FAM136A and a 65-Residue Minibinder: A Study of Side-Chain Edits

The target is protein FAM136A from Rhabditina, possibly one domain of it.

Target sequence: MSNATMEATQMKVKLAVDEMIDELDKKYLRDMQKNMFLCSARCCDNKSSTRDSVESCVEKCNDGMKKAQMHLEKELGGLQDQLSRCAMTCYDKLVQQFGPDVNKYSEHQVDFVFLEAFEF
Starting binder sequence: NKAEKIPAAIDILAEGILQQAQVIIHGYFNRMMGLADEDEEEEVEEELEEIQEETVEEVQEVLNA

Structure prediction before any mutation:
Amino acid sequence: MSNATMEATQMKVKLAVDEMIDELDKKYLRDMQKNMFLCSARCCDNKSSTRDSVESCVEKCNDGMKKAQMHLEKELGGLQDQLSRCAMTCYDKLVQQFGPDVNKYSEHQVDFVFLEAFEF
Amino acid sequence: NKAEKIPAAIDILAEGILQQAQVIIHGYFNRMMGLADEDEEEEVEEELEEIQEETVEEVQEVLNA
């Protein structure tokens, strides 16, 4: 597998991930961000509250966005690791499992390679 | 020549992995938003299986063409 082929695959992955993040923003994250700001604004309404109480209130308002960010970082990191390995590993496994005679690749043989790309 | 087909097969496999990741991540957000129930979790599993089947078929077609 040439270095140019790996770089082309990595670029394709990067563009696809960027598009996915934009879709997640429009569908989920932007509404969560809006609600986080509205929640924080309500924390500031009670002038009898202490400064520490307001800060705690705001921190609770941020909890949903914080959890979403952590989950997204985890899933994207795992995805990028899997795809970086697949450019070489999937090629080697196809050749190792089935030899150079690809006429007769069965659905089960291809399925095996696909599952291993997901399983680490 | 069969060696030329392997890079195309790798691109198809990578695309399938990306599609499954999209389904998994969207499923997480649906669950977190309180929009997912048991039926929607089964739909996620079915979609992941469908992506796997379609990916395998497309790779098989490329390698066997």

Every structure and outcome described here is computed, not measured: the effects are a structural model's predictions, likely but untested.

1. N30S in the binder: likely on par with the parent, which here is the starting design. Position 30 lies on helix 1, where the asparagine hydrogen-bonds to the target's Y28. The shorter serine loses that bond and makes only slight contact with the same tyrosine. A single polar contact probably contributes little here. The parent keeps N30.

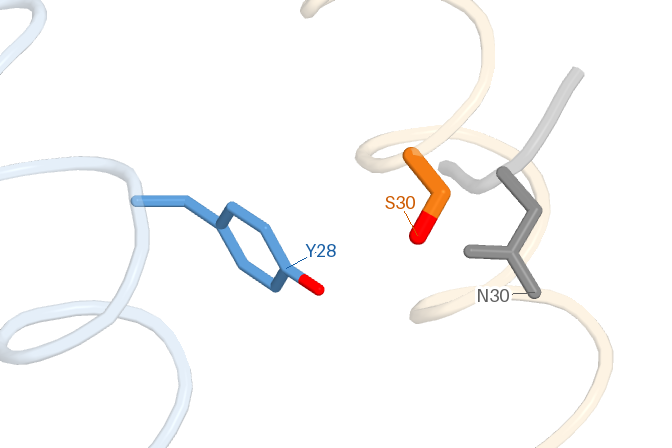
Binder edit N30S, old side chain in gray and new one in orange, beside the target's Y28 in blue. Here and below, any dashes link polar atoms that lie close in one sampled model; the discussion ignores those that don't recur across predictions.

2. Given Y28T, the model would expect binding that is unaltered. The binder's Y28, also on helix 1, rests against the target's H71, and the much smaller threonine still reaches it. Contacts shift farther along the helix: the binder's L18 trades the target's A16 and L83 for V13. Since the contact with H71 survives, the tyrosine's extra bulk seems unnecessary. Y28 stays in the parent.

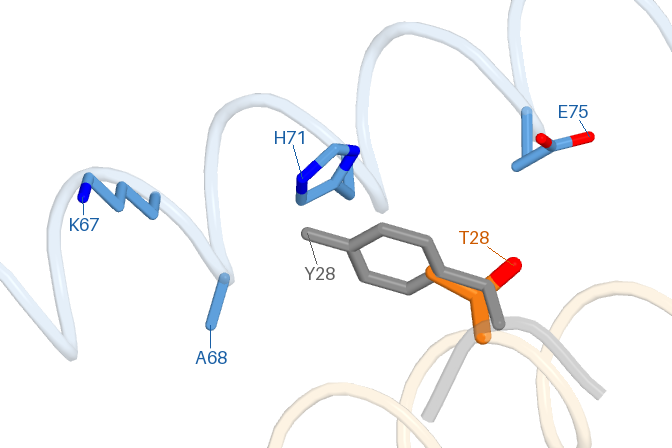
Binder edit Y28T near the target's K67, A68, H71 and E75.

3. Model output for Q52M: unaltered binding to the target. Q52 is on helix 2, where it hydrogen-bonds to the target's D111 and touches F114. Methionine cannot replace that bond and lies against the target's L115 instead. A polar contact is exchanged for a greasy one, which may roughly balance. The parent retains Q52.

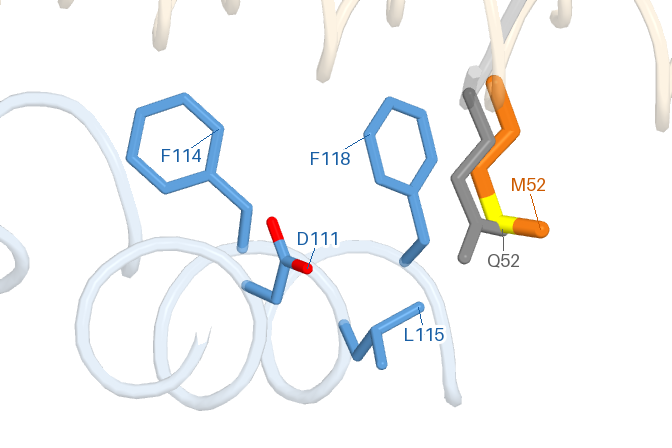
Binder edit Q52M near the target's D111, F114, L115 and F118.

4. Following A14P, this binder is predicted to bind the target far more weakly. A14 sits within helix 1 and only grazes the target's L83. With proline there, the model no longer places the binder reliably, so no new contacts can be read. Proline lacks the backbone N–H that a helix uses, and a disrupted helix 1 is the likely cause. The parent remains the starting design.

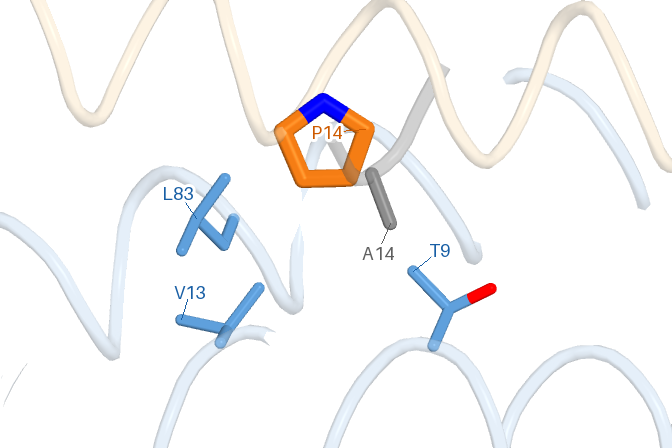
Binder edit A14P near the target's T9, V13 and L83.

5. I10Y in the binder: likely a better binder than the parent. On helix 1, I10 touches the target's M1, C90 and Y91. Tyrosine reaches a different set, T9, L83, C86 and A87, and its side chain hydrogen-bonds to the backbone of L83. A large aromatic ring with a polar hydroxyl can make both kinds of contact, which plausibly explains the gain. I10Y is carried forward.

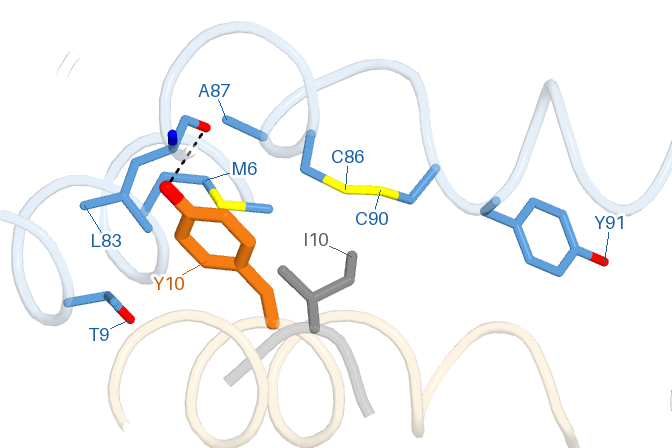
Binder edit I10Y near the target's M6, T9, L83, C86, A87, C90 and Y91.

6. Given I17L/Q22R, the model would expect binding that is improved. Both positions are on helix 1. L17 keeps the target's Q82 and F118 but exchanges L79 for L83. R22 still lies against the target's M20 and adds a salt bridge with E23. The new pairing of opposite charges may help, but the edits arrive together, so neither can be credited alone. Both are carried forward.

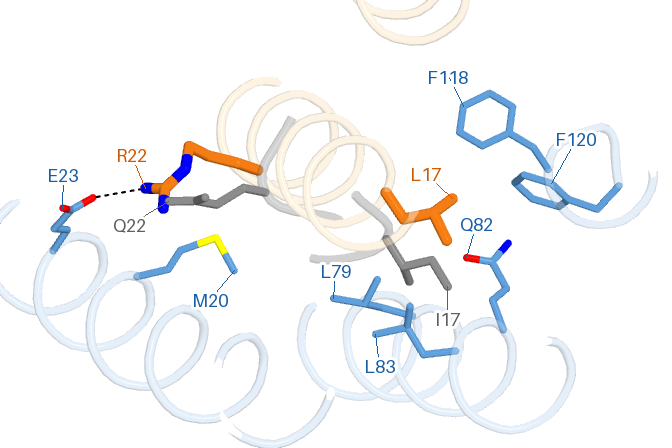
Binder edits I17L and Q22R near the target's M20, E23, L79, Q82, L83, F118 and F120.

7. Model output for A3L/A21V: unaltered binding to the target. Both alanines are on helix 1 and make only marginal contact, A3 with the target's N103 and A21 with L79. L3 now meets the target's Y91 and V102, while V21 sits more firmly against L79. The added hydrophobic contact brings no predicted benefit, and the contacts do not show why. The parent keeps both alanines.

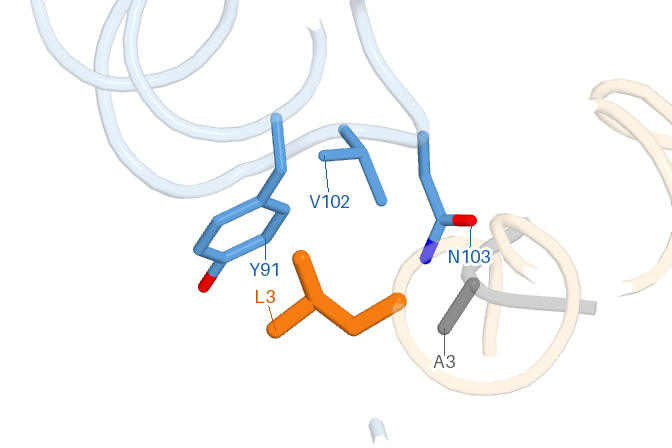
Binder edit A3L near the target's Y91, V102 and N103.

8. Following A14L, this binder is predicted to bind the target more weakly. A14 lightly touches the target's T9, V13 and L83. Leucine makes fuller contact with K12, V13 and L83, yet nearby the binder's Y10 loses its hydrogen bond to the target's Q10 and its contact with M6. The larger side chain probably crowds a close approach between the helices. A14 stays.

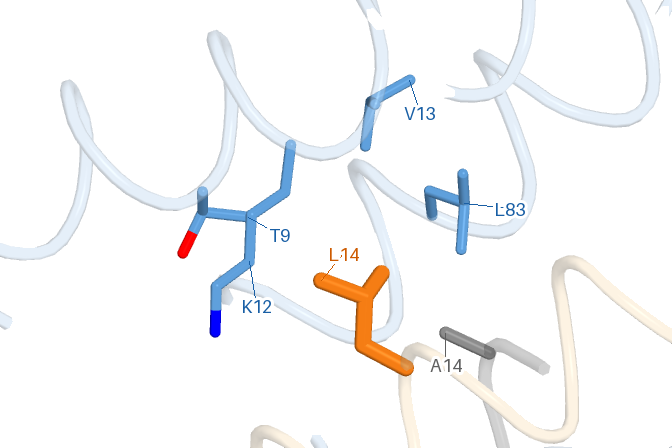
Binder edit A14L near the target's T9, K12, V13 and L83.

9. N64E in the binder: likely on par with the parent. N64 is near the end of helix 2, against the target's E107. Glutamate stays beside E107, placing two negative charges close together. That would ordinarily be unfavorable, but no penalty is predicted, perhaps because this end of the binder matters little. The parent keeps N64.

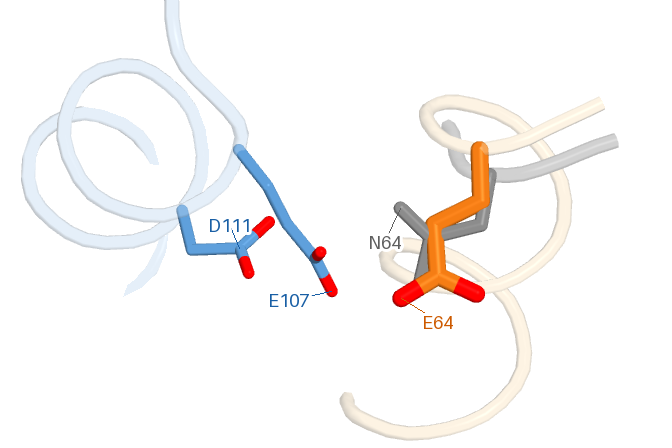
Binder edit N64E near the target's E107 and D111.

10. Given I6T/F29Y, the model would expect binding that is greatly diminished. Both residues are on helix 1. I6 touches the target's F114; T6 turns to T9 and hydrogen-bonds to K12. F29 lies among the target's L24, Y28, L29, M32, A68 and L72, but Y29 keeps only Y28 and M32. The whole pose shifts as well. Adding polarity to two hydrophobic positions may be the cause, though the edits cannot be separated. Neither is kept.

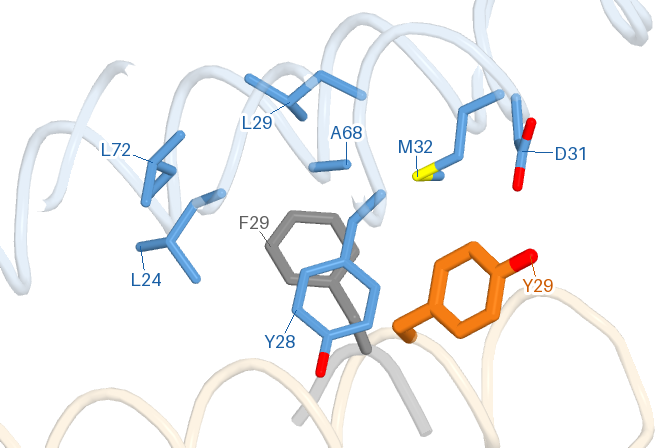
Binder edit F29Y near the target's L24, Y28, L29, D31, M32, A68 and L72.

11. Model output for L18P: severely impaired binding to the target. L18 is on helix 1, lightly touching the target's A16, V17 and L79. The proline variant has no reliably predicted placement, so its contacts cannot be compared. With so little side-chain contact to lose, a break in the helix is the likelier reason. L18 remains.

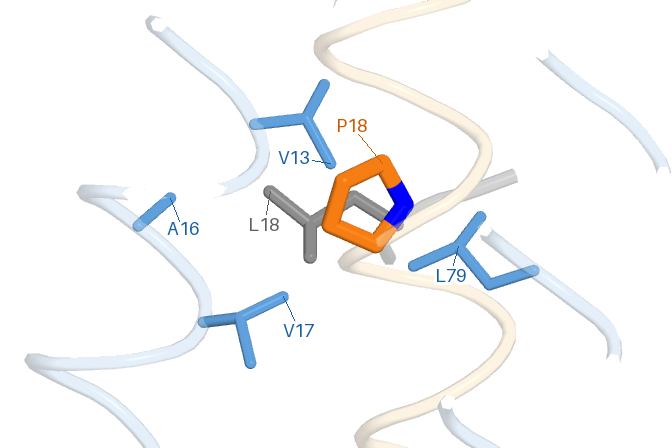
Binder edit L18P, laid onto the earlier design's pose, near the target's V13, A16, V17 and L79.

12. Following K2P, this binder is predicted to bind the target as strongly as before. K2 stands near the start of helix 1 and forms a salt bridge with the target's E107. Proline gives up that charge pair and contacts V102, N103 and Y105. The salt bridge therefore seems dispensable, and proline is generally easier to accommodate in a helix's first turn than in its middle. The parent keeps K2.

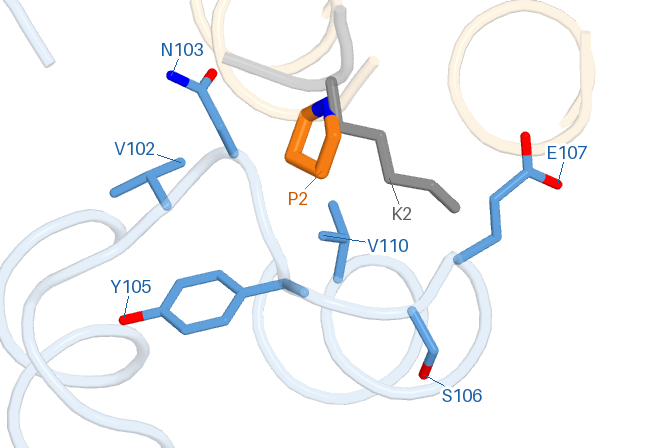
Binder edit K2P near the target's V102, N103, Y105, S106, E107 and V110.

13. I25Y in the binder: likely a far poorer binder than the parent. On helix 1, I25 nestles among the target's M20, L24, L72, E75 and L76. Tyrosine loses L72, though its side chain hydrogen-bonds to the backbone of E75 and L76. Elsewhere, the hydrogen bond between the binder's Y10 and the target's Q10 disappears. The bulkier ring probably fits this hydrophobic spot poorly, new hydrogen bonds notwithstanding. I25 stays.

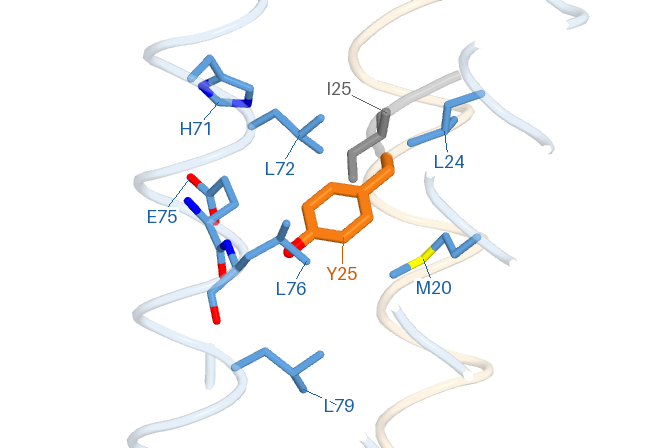
Binder edit I25Y near the target's M20, L24, H71, L72, E75, L76 and L79.

14. Given K2E, the model would expect binding that is improved. Reversing the charge removes the salt bridge between K2 and the target's E107, and E2 lies against the target's F98 instead. Close by, the binder's A3 also gains F98, while I6 gains C90 and K93. These added contacts may contribute, but they do not fully explain the gain. K2E is carried forward.

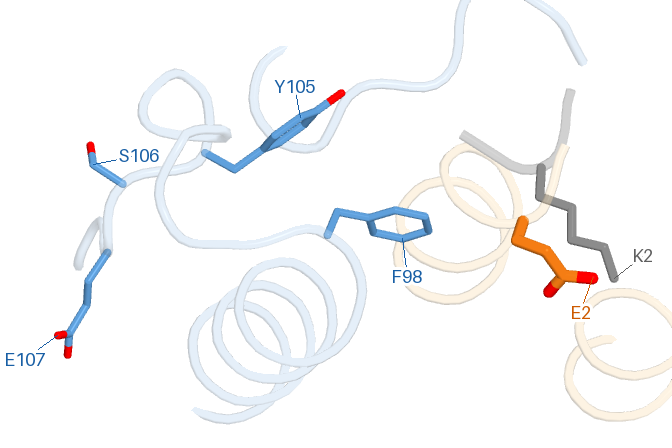
Binder edit K2E near the target's F98, Y105, S106 and E107.

15. Model output for D11E: unaltered binding to the target. On helix 1, D11 hydrogen-bonds to the target's T9 and forms a salt bridge with K12. The longer glutamate loses the hydrogen bond but still touches T9 and keeps the salt bridge. Preserving the negative charge opposite K12 is probably what makes the two interchangeable. The parent keeps D11.

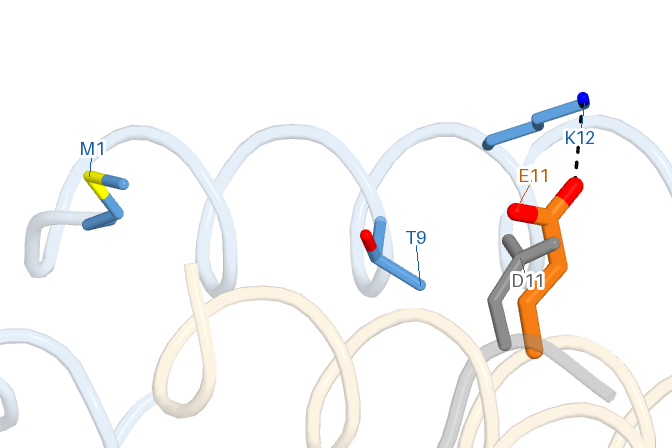
Binder edit D11E near the target's M1, T9 and K12.

16. Following E2Y/R22F, this binder is predicted to bind the target more weakly. Y2 leaves the target's F98 for Y105, S106, E107 and V110, and its side chain hydrogen-bonds to the backbone of E107. F22 still touches the target's M20 but cannot form the salt bridge with E23. That lost charge pair may hurt, though the paired edits leave the cause open. E2 and R22 stay.

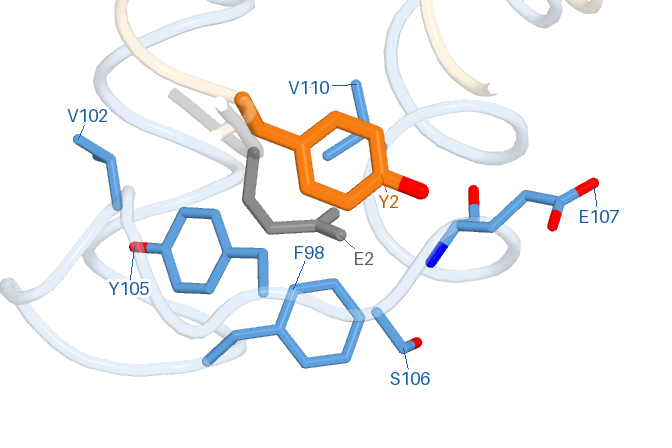
Binder edit E2Y near the target's F98, V102, Y105, S106, E107 and V110.

17. I24A/H26Y in the binder: likely on par with the parent. Both positions are on helix 1. A24 makes only light contact with the target's H71 and E75, where I24 sat firmly against E75. Y26 keeps the target's L24 and Y28, adds M20, and hydrogen-bonds to E23. A loss at one position may offset a gain at the other, but the pair cannot settle it. The parent keeps I24 and H26.

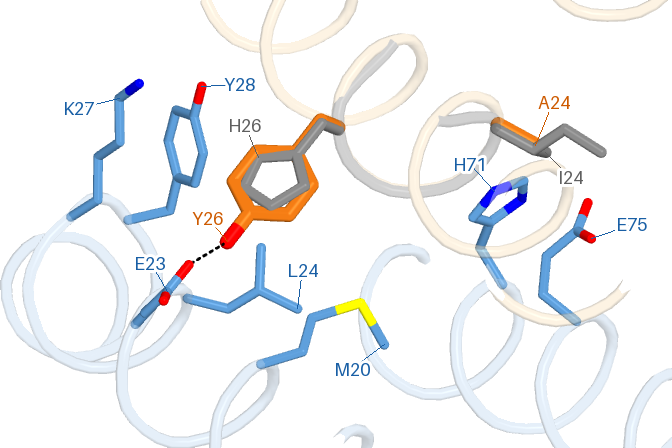
Binder edits I24A and H26Y near the target's M20, E23, L24, K27, Y28, H71 and E75.

The best design overall is the parent left standing after round 17, carrying K2E, I10Y, I17L and Q22R. It is predicted to bind far better than the starting design.

Final binder sequence: NEAEKIPAAYDILAEGLLQQARVIIHGYFNRMMGLADEDEEEEVEEELEEIQEETVEEVQEVLNA

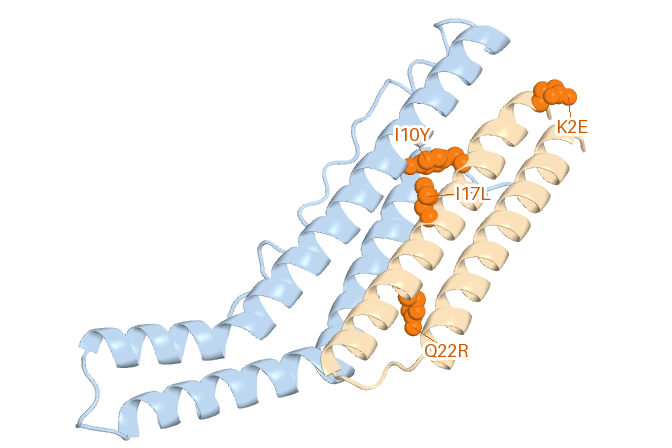
The final complex, with the target in pale blue, the binder in pale orange and the side chains that differ from the start as orange spheres.

What this target wants from a binder

The predictions favor an unbroken helix 1, which supplies all the main contacts in the final model. Proline is strongly disfavored at positions 14 and 18, though tolerated at 2. Position 14 favors a small alanine, since leucine also weakens predicted binding.

Position 10 favors tyrosine over isoleucine, beside the target's T9, C86 and A87. Position 25 favors isoleucine over tyrosine, so an aromatic ring is not welcome everywhere. F29 fills a broad hydrophobic patch and is best left alone, although its tyrosine variant was tried only alongside I6T.

Charge should match its surroundings. An acid at position 11, aspartate or glutamate, suits the target's K12. Arginine at 22 can pair with the target's E23, but its benefit was seen only together with I17L. At position 2, glutamate is favored over lysine for reasons the contacts leave partly open.

Positions 28, 30, 52 and 64 tolerate the single changes tried, so they offer room for variation. Above all, extra contacts or hydrogen bonds are no guarantee of stronger predicted binding: A14L and I25Y gain some and still fare worse.